The target was a phage tail protein from Limosilactobacillus, and the sequence used may represent a single domain of it. The site was a largely helical surface with adjoining loops, and the starting binder was a 68-residue minibinder.

Target sequence: MQIYIKQLKRKFNVPTSHKNMRRVLVMQKFFASMNNIEGKTAEQIFDLQIKAMDEADKFLKVVLNLKDKEIDRLDSEVNEEGKDATVDVVDYVCQRLMGQTDKQIAEEKKRVRENPKK

Starting binder sequence: MYTMILNKEQYKKFLDMVREELRDLKAGGLESEEAREDYNGFRALYKQKAERMEELYGGAEEFLKDLQ

Co-folded model of the target and the binder:
Amino acid sequence: MQIYIKQLKRKFNVPTSHKNMRRVLVMQKFFASMNNIEGKTAEQIFDLQIKAMDEADKFLKVVLNLKDKEIDRLDSEVNEEGKDATVDVVDYVCQRLMGQTDKQIAEEKKRVRENPKK
Amino acid sequence: MYTMILNKEQYKKFLDMVREELRDLKAGGLESEEAREDYNGFRALYKQKAERMEELYGGAEEFLKDLQ
């Protein structure tokens, strides 16, 4: 499928292959761990954040065929919501690979912003 | 907040894929700590998404039952 990544101002051809779908599952596994930090020490949370960022970088390199310089740029940026730009791109690619449209993603983001329920 | 926005059909598809991954890992024997950690991670993901699907749409009974 062809997707546009606004943070990179580029279009990418992203295959809906079995390998890419598995990469989505792996990435979502790490995101789930980051959403459940209850009972973890500060060191455990820090180690998890490092690993999750490493996995996000790997995801973008393989799925979008990005160069190290492009990854470094994304890693140094923070969006308006205070989230890592790299994570935003990963979330978007995962949603598109799962079959969400740009319209559906925009509508869900708007709903969450207007009614933030955790 | 690190969460994919999915509709009901996509949640079911996602949970089916995670369940297949869990099945494959268990069939591999879970003999290394790495395999057990991987299995536990996907199980946590499965639980989180099944609960979220139930909260948003309902109809996640099949997946929630697997957690028992």

All structures and effects described here were computed, and none rests on a binding measurement.

In the starting model, binder residues Y2, M4, I5 and L6 formed part of an N-terminal loop that ran past target F31, N35, Q95, M98 and E108. The binder's first helix set F14 and M17 against target L25 and M98, while its second brought F42 and L45 up to target K29. Each variant was made from, and compared with, the best design at that point, called the parent. Substitutions always refer to the binder.

## Variant 1: M4->I and F42->Y

The pair M4->I and F42->Y was disfavored by the calculation. In the binder loop, M4 had touched target Q28, C94, Q95 and M98, whereas isoleucine reached only Q95 and M98. In the second helix, tyrosine kept target L25 and K29 but lost V26. Hydrogen bonds from binder I5 to target Q95 and from binder Q10 to target Q100 also disappeared. This variant alone could not separate the two substitutions.

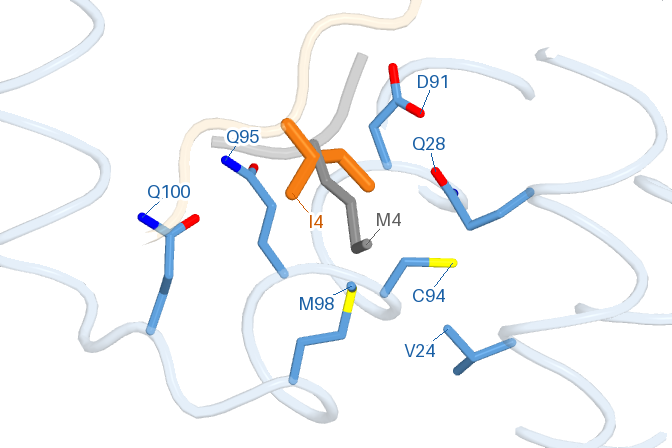
M4->I is shown near target Q28, C94, Q95 and M98, with the old side chain gray, the new one orange and target residues blue. The close-ups each come from a single predicted structure, whose polar contacts are dashed; the description keeps to bonds found in a majority of the models.

## Variant 2: I5->R and L45->K

Together, I5->R and L45->K were predicted to be severely damaging. Binder I5 had rested against target E108 and K109, its backbone hydrogen-bonded to Q95 and Q100, while binder L45 had covered target Q28, K29 and A32. The variant could not be placed reliably. Each substitution put a positive charge near a target lysine, so repulsion may have contributed at either site.

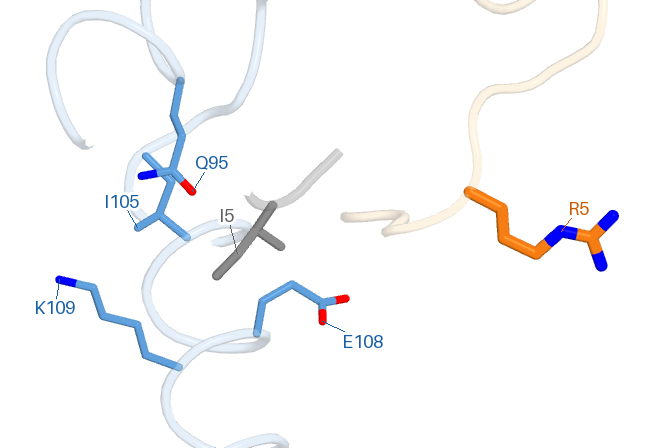
I5->R is overlaid on the parent's pose beside target Q95, E108 and K109.

## Variant 3: F14->I

With F14->I, the design was expected to be a weaker binder. The phenylalanine ring had extended from the first helix to target L25, Q28 and M98. Isoleucine no longer reached Q28, and binder M17 lost its contact with target M98. Hydrophobic character alone apparently did not replace the reach and flat shape of the ring.

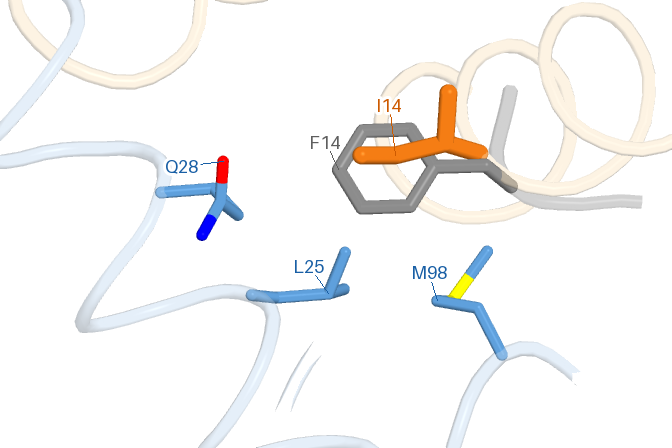
F14->I is shown with target L25, Q28 and M98.

## Variant 4: F42->Y

On its own, F42->Y was predicted to be tolerated, leaving the design about level with the parent, which was retained. The ring still lay against target L25 and K29, although it lost V26, and binder M17 lost target M98. The position therefore seemed to have room for an added hydroxyl group.

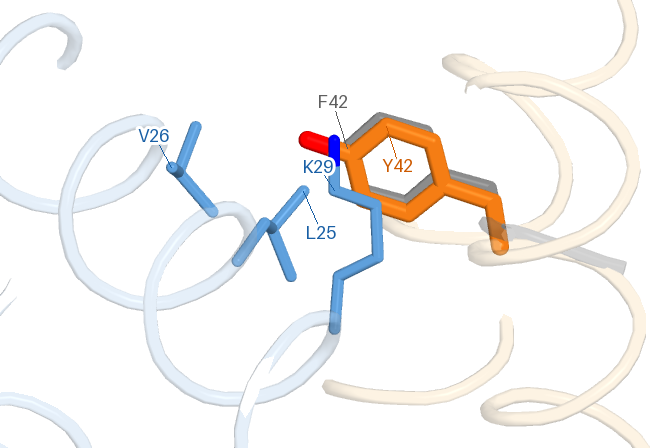
F42->Y appears beside target L25, V26 and K29.

## Variant 5: M4->I

The single substitution M4->I was predicted to be harmful. Isoleucine stayed against target Q28 and Q95 but gave up C94 and M98, suggesting that a short, branched side chain could not follow the path of the flexible methionine. Taken with variant 4, this pointed to position 4 as the likely source of the loss in variant 1.

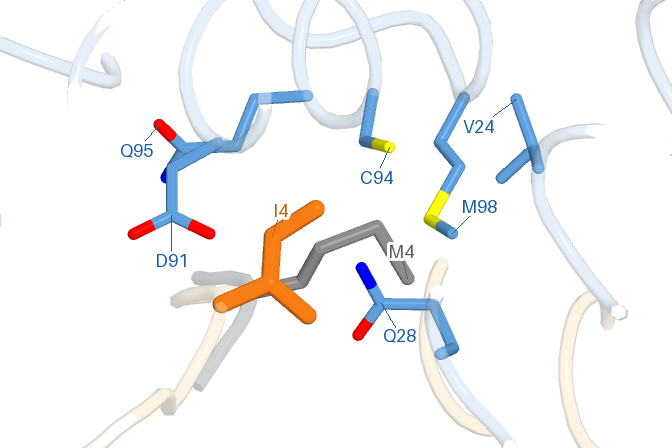
M4->I is drawn among target Q28, C94, Q95 and M98.

## Variant 6: F42->V

The calculation strongly disfavored F42->V. The parent's ring had spanned target L25, V26 and K29, and with valine no dependable binding arrangement emerged. Because tyrosine had been accepted, this patch probably needed a large side chain to cover its nonpolar surface, including the hydrocarbon stem of the lysine.

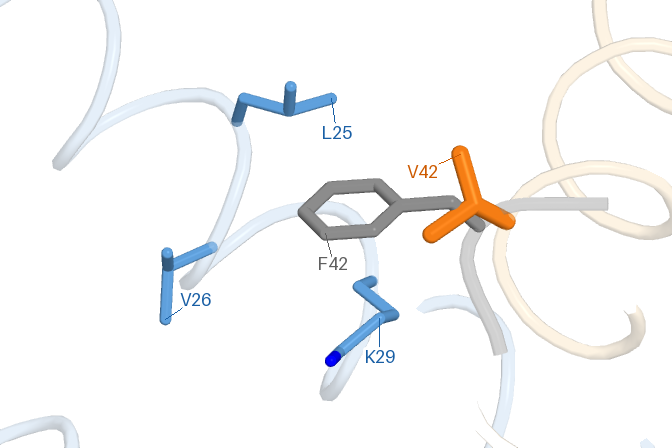
F42->V is shown with target L25, V26 and K29.

## Variant 7: F14->V

F14->V was expected to give a weaker binder. Valine retained target M98 but lost L25 and Q28, consistent with a side chain too short for the space. The binder loop also adjusted: Y2 exchanged target M34 for D91, M4 lost target C94, and the I5 backbone lost its hydrogen bond to target Q95.

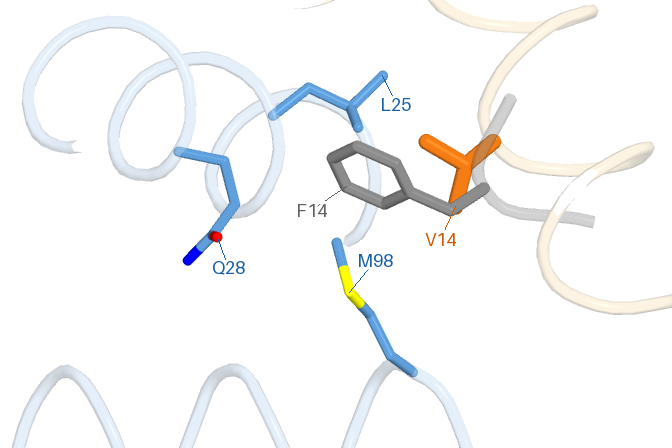
F14->V appears with target L25, Q28 and M98.

## Variant 8: L6->H and L45->K

Combining L6->H with L45->K was predicted to be very harmful. Binder L6 had contacted target M98 from the loop, and binder L45 had faced target Q28, K29 and A32. The new complex was too uncertain for contacts to be assigned. Either polar replacement could have disrupted nonpolar packing. L45->K was shared with variant 2 but had not been isolated.

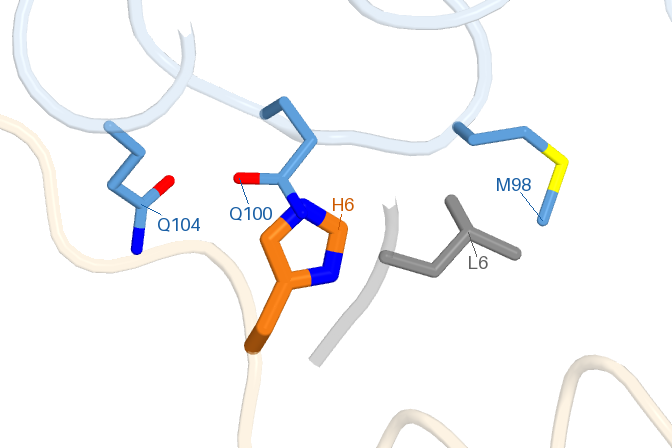
L6->H is overlaid on the parent's pose near target M98, Q100 and Q104.

## Variant 9: F14->W

The F14->W variant was expected to be a much weaker binder. No reliable pose was obtained, so the fate of the contacts with target L25, Q28 and M98 was unknown. The larger indole ring may have crowded this space. As smaller residues had also fared poorly, position 14 appeared closely matched to phenylalanine.

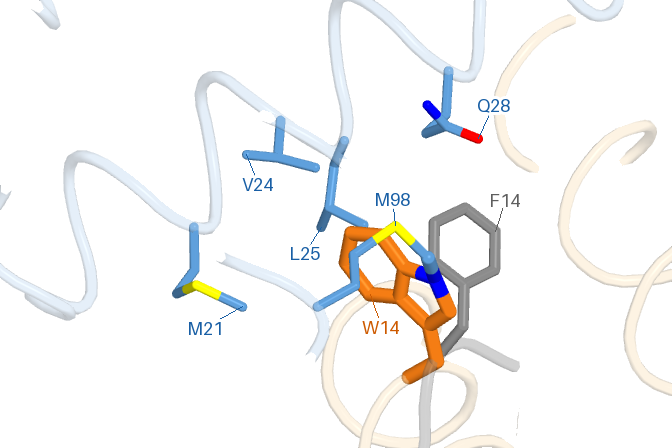
F14->W is shown among target M21, V24, L25, Q28 and M98.

## Variant 10: M4->H

M4->H was disfavored by the calculation. Histidine touched target D91 and Q95, leaving Q28, C94 and M98. Binder L6 gained target Q100, but binder Q10 lost it, and the binder I5 backbone no longer bonded to target Q95. A rigid polar ring seemed a poor replacement for methionine against the target's nonpolar, sulfur-containing side chains.

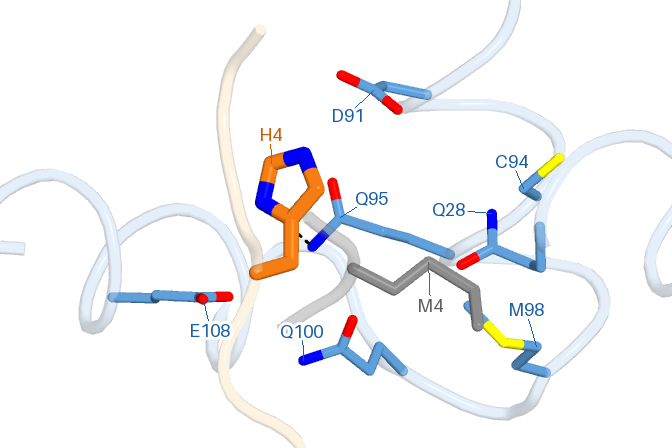
M4->H is drawn with target Q28, D91, C94, Q95 and M98.

## Variant 11: L45->H

L45->H was predicted to be highly damaging. Leucine had lain across Q28, K29 and A32 on a target helix, and with histidine the binder had no well-defined placement. A bulky polar group may have been hard to accommodate between the helices, a reading also compatible with both lysine-containing variants.

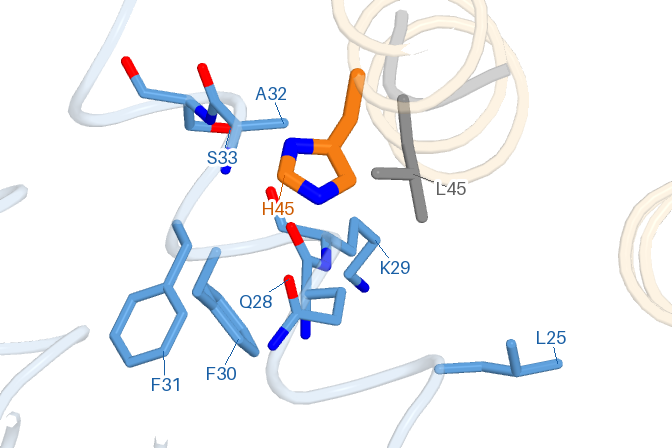
L45->H is overlaid on the parent's pose beside target Q28, K29 and A32.

## Variant 12: A44->E and L45->A

A44->E with L45->A was predicted to be advantageous, and this variant became the parent. Binder A44 had made no consistent contact, whereas glutamate reached target A32 and hydrogen-bonded to N36. Alanine at position 45 only grazed target Q28, K29 and A32. New hydrogen bonds also joined binder Q48 to target N35 and the binder L56 backbone to target R111. These polar contacts may have outweighed the lost leucine packing, although neither substitution could be credited separately.

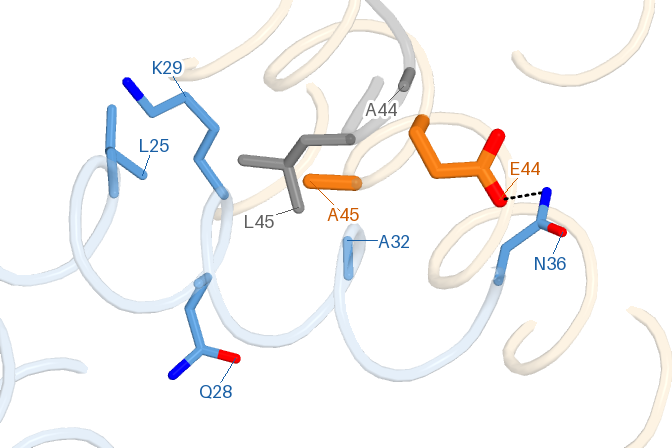
A44->E and L45->A are shown with target Q28, K29, A32 and N36.

## Variant 13: Q10->N and E55->A

The calculation heavily disfavored Q10->N combined with E55->A. In the parent, Q10 of the first helix had touched target M98 and hydrogen-bonded to Q100 and the G99 backbone, while E55 of the second helix had met target K118. The variant's pose was unresolved. Shortening the amide side chain, removing an acid near a lysine, or both could have been responsible.

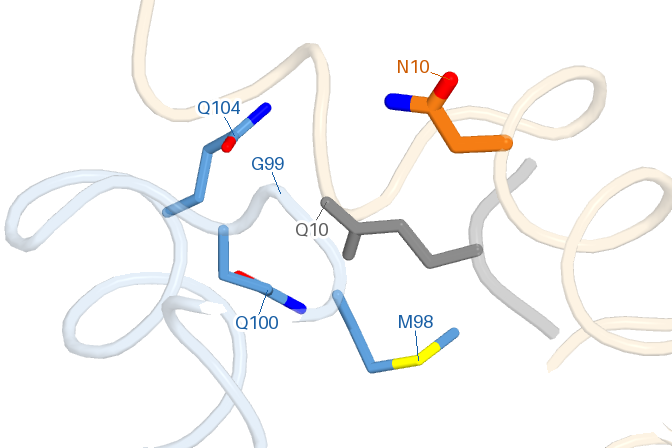
Q10->N is overlaid on the parent's pose near target M98, G99 and Q100.

## Variant 14: E55->A and Y57->H

A much weaker binder was expected from E55->A together with Y57->H. Alanine lost the contact with target K118. Binder Y57, also in the second helix, had hydrogen-bonded to target E108 and R111, but the pose shifted and histidine instead met target M53 and bonded to D84. Binder I5, Q10 and M17 lost contacts too, suggesting that this end of the helix helped to set the overall arrangement.

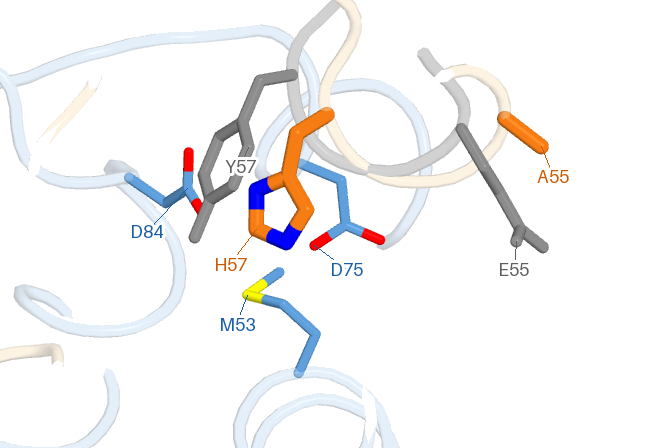
Y57->H and E55->A are shown with target M53, D75 and D84, with the parent overlaid on the variant's pose.

## Variant 15: Q10->N and N40->D

Q10->N paired with N40->D was predicted to be very harmful. Binder Q10 had bonded to target G99 and Q100, whereas N40, in the binder's second helix, had no persistent target partner. No trustworthy pose was found, and the contacts did not establish a cause. Q10->N was shared with variant 13, but again had not been tested alone.

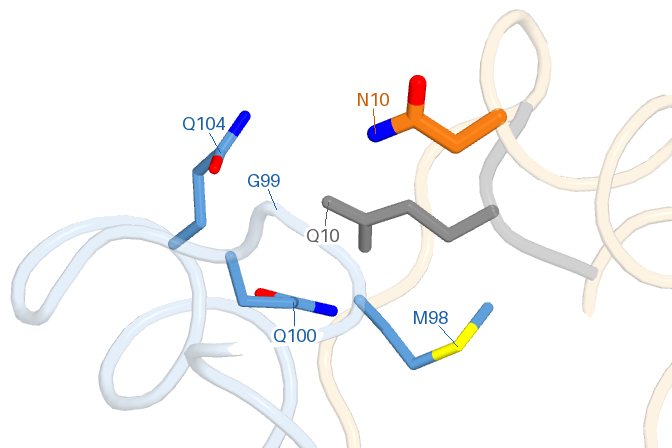
Q10->N is superimposed on the parent's pose with target M98, G99, Q100 and Q104.

## Variant 16: K49->A

K49->A was predicted to be helpful and was carried forward. The lysine, in the second helix, had hydrogen-bonded to target Q28, while alanine made no lasting contact. Also lost were the binder Q10 hydrogen bond to target Q100 and the contacts of binder I5 and E55 with target K109 and K118, respectively. The contacts thus did not explain the gain. Alanine's helix preference, or removal of a charge near a lysine-rich surface, might have contributed.

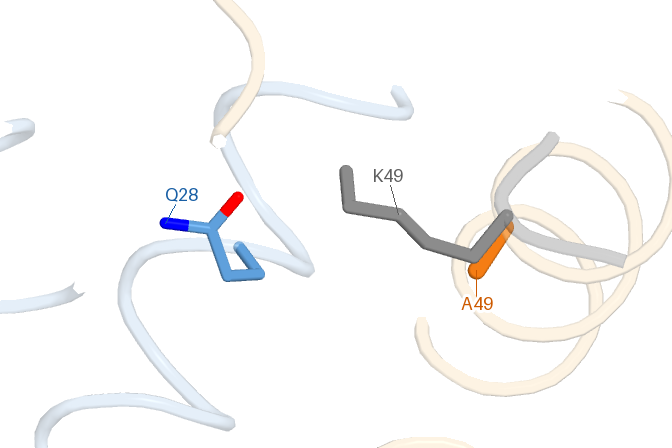
K49->A is shown beside target Q28.

## Variant 17: M4->Q and G41->W

M4->Q with G41->W was strongly disfavored by the calculation. Binder M4 had fitted against target Q28, C94, Q95 and M98, and G41 of the second helix had only brushed target K29 and S33. The variant could not be positioned with confidence. Glutamine may have been too polar, or tryptophan too large for the space beside glycine, but the effects were not separable.

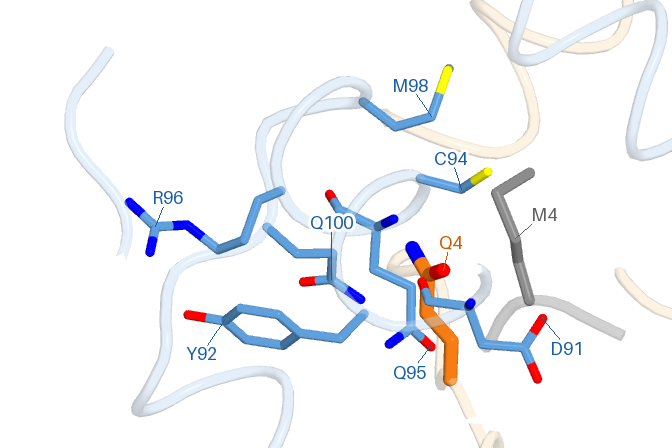
M4->Q is overlaid on the parent's pose among target C94, Q95 and M98.

## Variant 18: Q10->N and Y57->H

The variant carrying Q10->N and Y57->H was expected to be a stronger binder, and both substitutions were kept. Asparagine hydrogen-bonded to target Q100 in place of the G99 backbone, and histidine bonded to target R111 where tyrosine had bonded to E108. Binder L6 and N7 gained contacts with target Q100, and the binder L56 backbone bonded to target R111. In exchange, binder I5 lost its backbone hydrogen bonds, and binder E44 its bond to target N36. Both substitutions had appeared in strongly disfavored pairs, so their effects probably depended on the accompanying changes, possibly including K49->A.

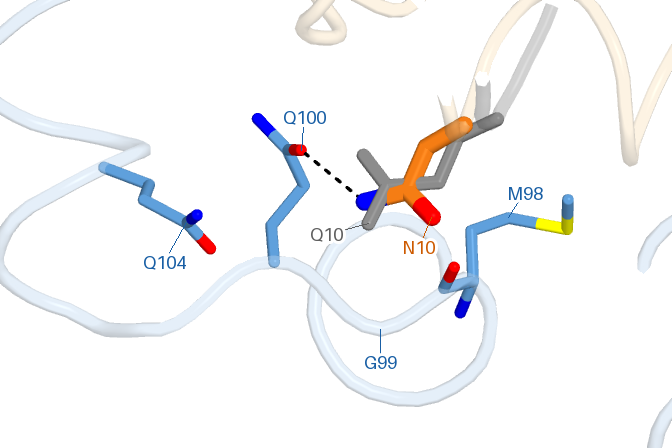
Q10->N is shown with target M98, G99, Q100 and Q104.

## The resulting design

Variant 18 was the best design overall. It carried Q10->N, A44->E, L45->A, K49->A and Y57->H, had a confidently modelled interface, and was expected to be a much stronger binder than the starting design.

Final binder sequence: MYTMILNKENYKKFLDMVREELRDLKAGGLESEEAREDYNGFREAYKQAAERMEELHGGAEEFLKDLQ

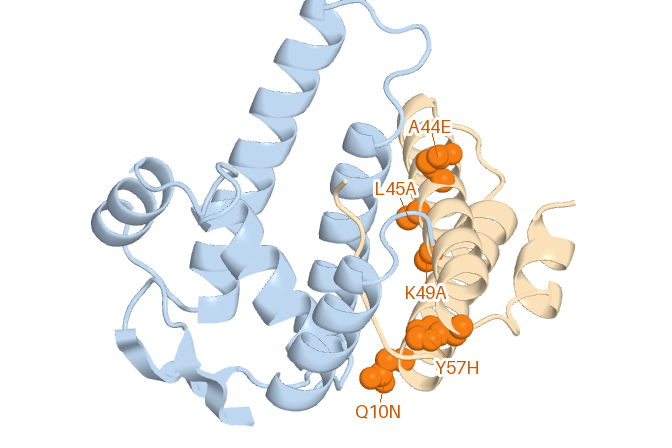
The whole final complex is shown with the target pale blue, the binder pale orange and side chains that differ from the start as orange spheres.

## What the predictions favored

The predictions favored a closely fitted hydrophobic core over target L25, C94 and M98. Binder position 4 preferred flexible methionine to isoleucine or histidine. Position 14 preferred phenylalanine, with smaller branched residues disfavored and tryptophan much more so. Position 42 accepted phenylalanine or tyrosine, but not valine. Binder Y2 and M17 added packing, and binder E21 and D38 formed salt bridges with target R22 and K29, although these positions were never varied.

Around that core, the favored design offered polar side chains to polar partners: binder N10 to target Q100, E44 to target N36, Q48 to target N35 and H57 to target R111. The support for N10 with H57, and for E44 with A45, applied to them as pairs, and only alanine at position 49 was favored as a single substitution. The calculations argued against resizing the core residues, against histidine and probably lysine at position 45, and, less certainly, against removing binder E55, which was changed only alongside other substitutions.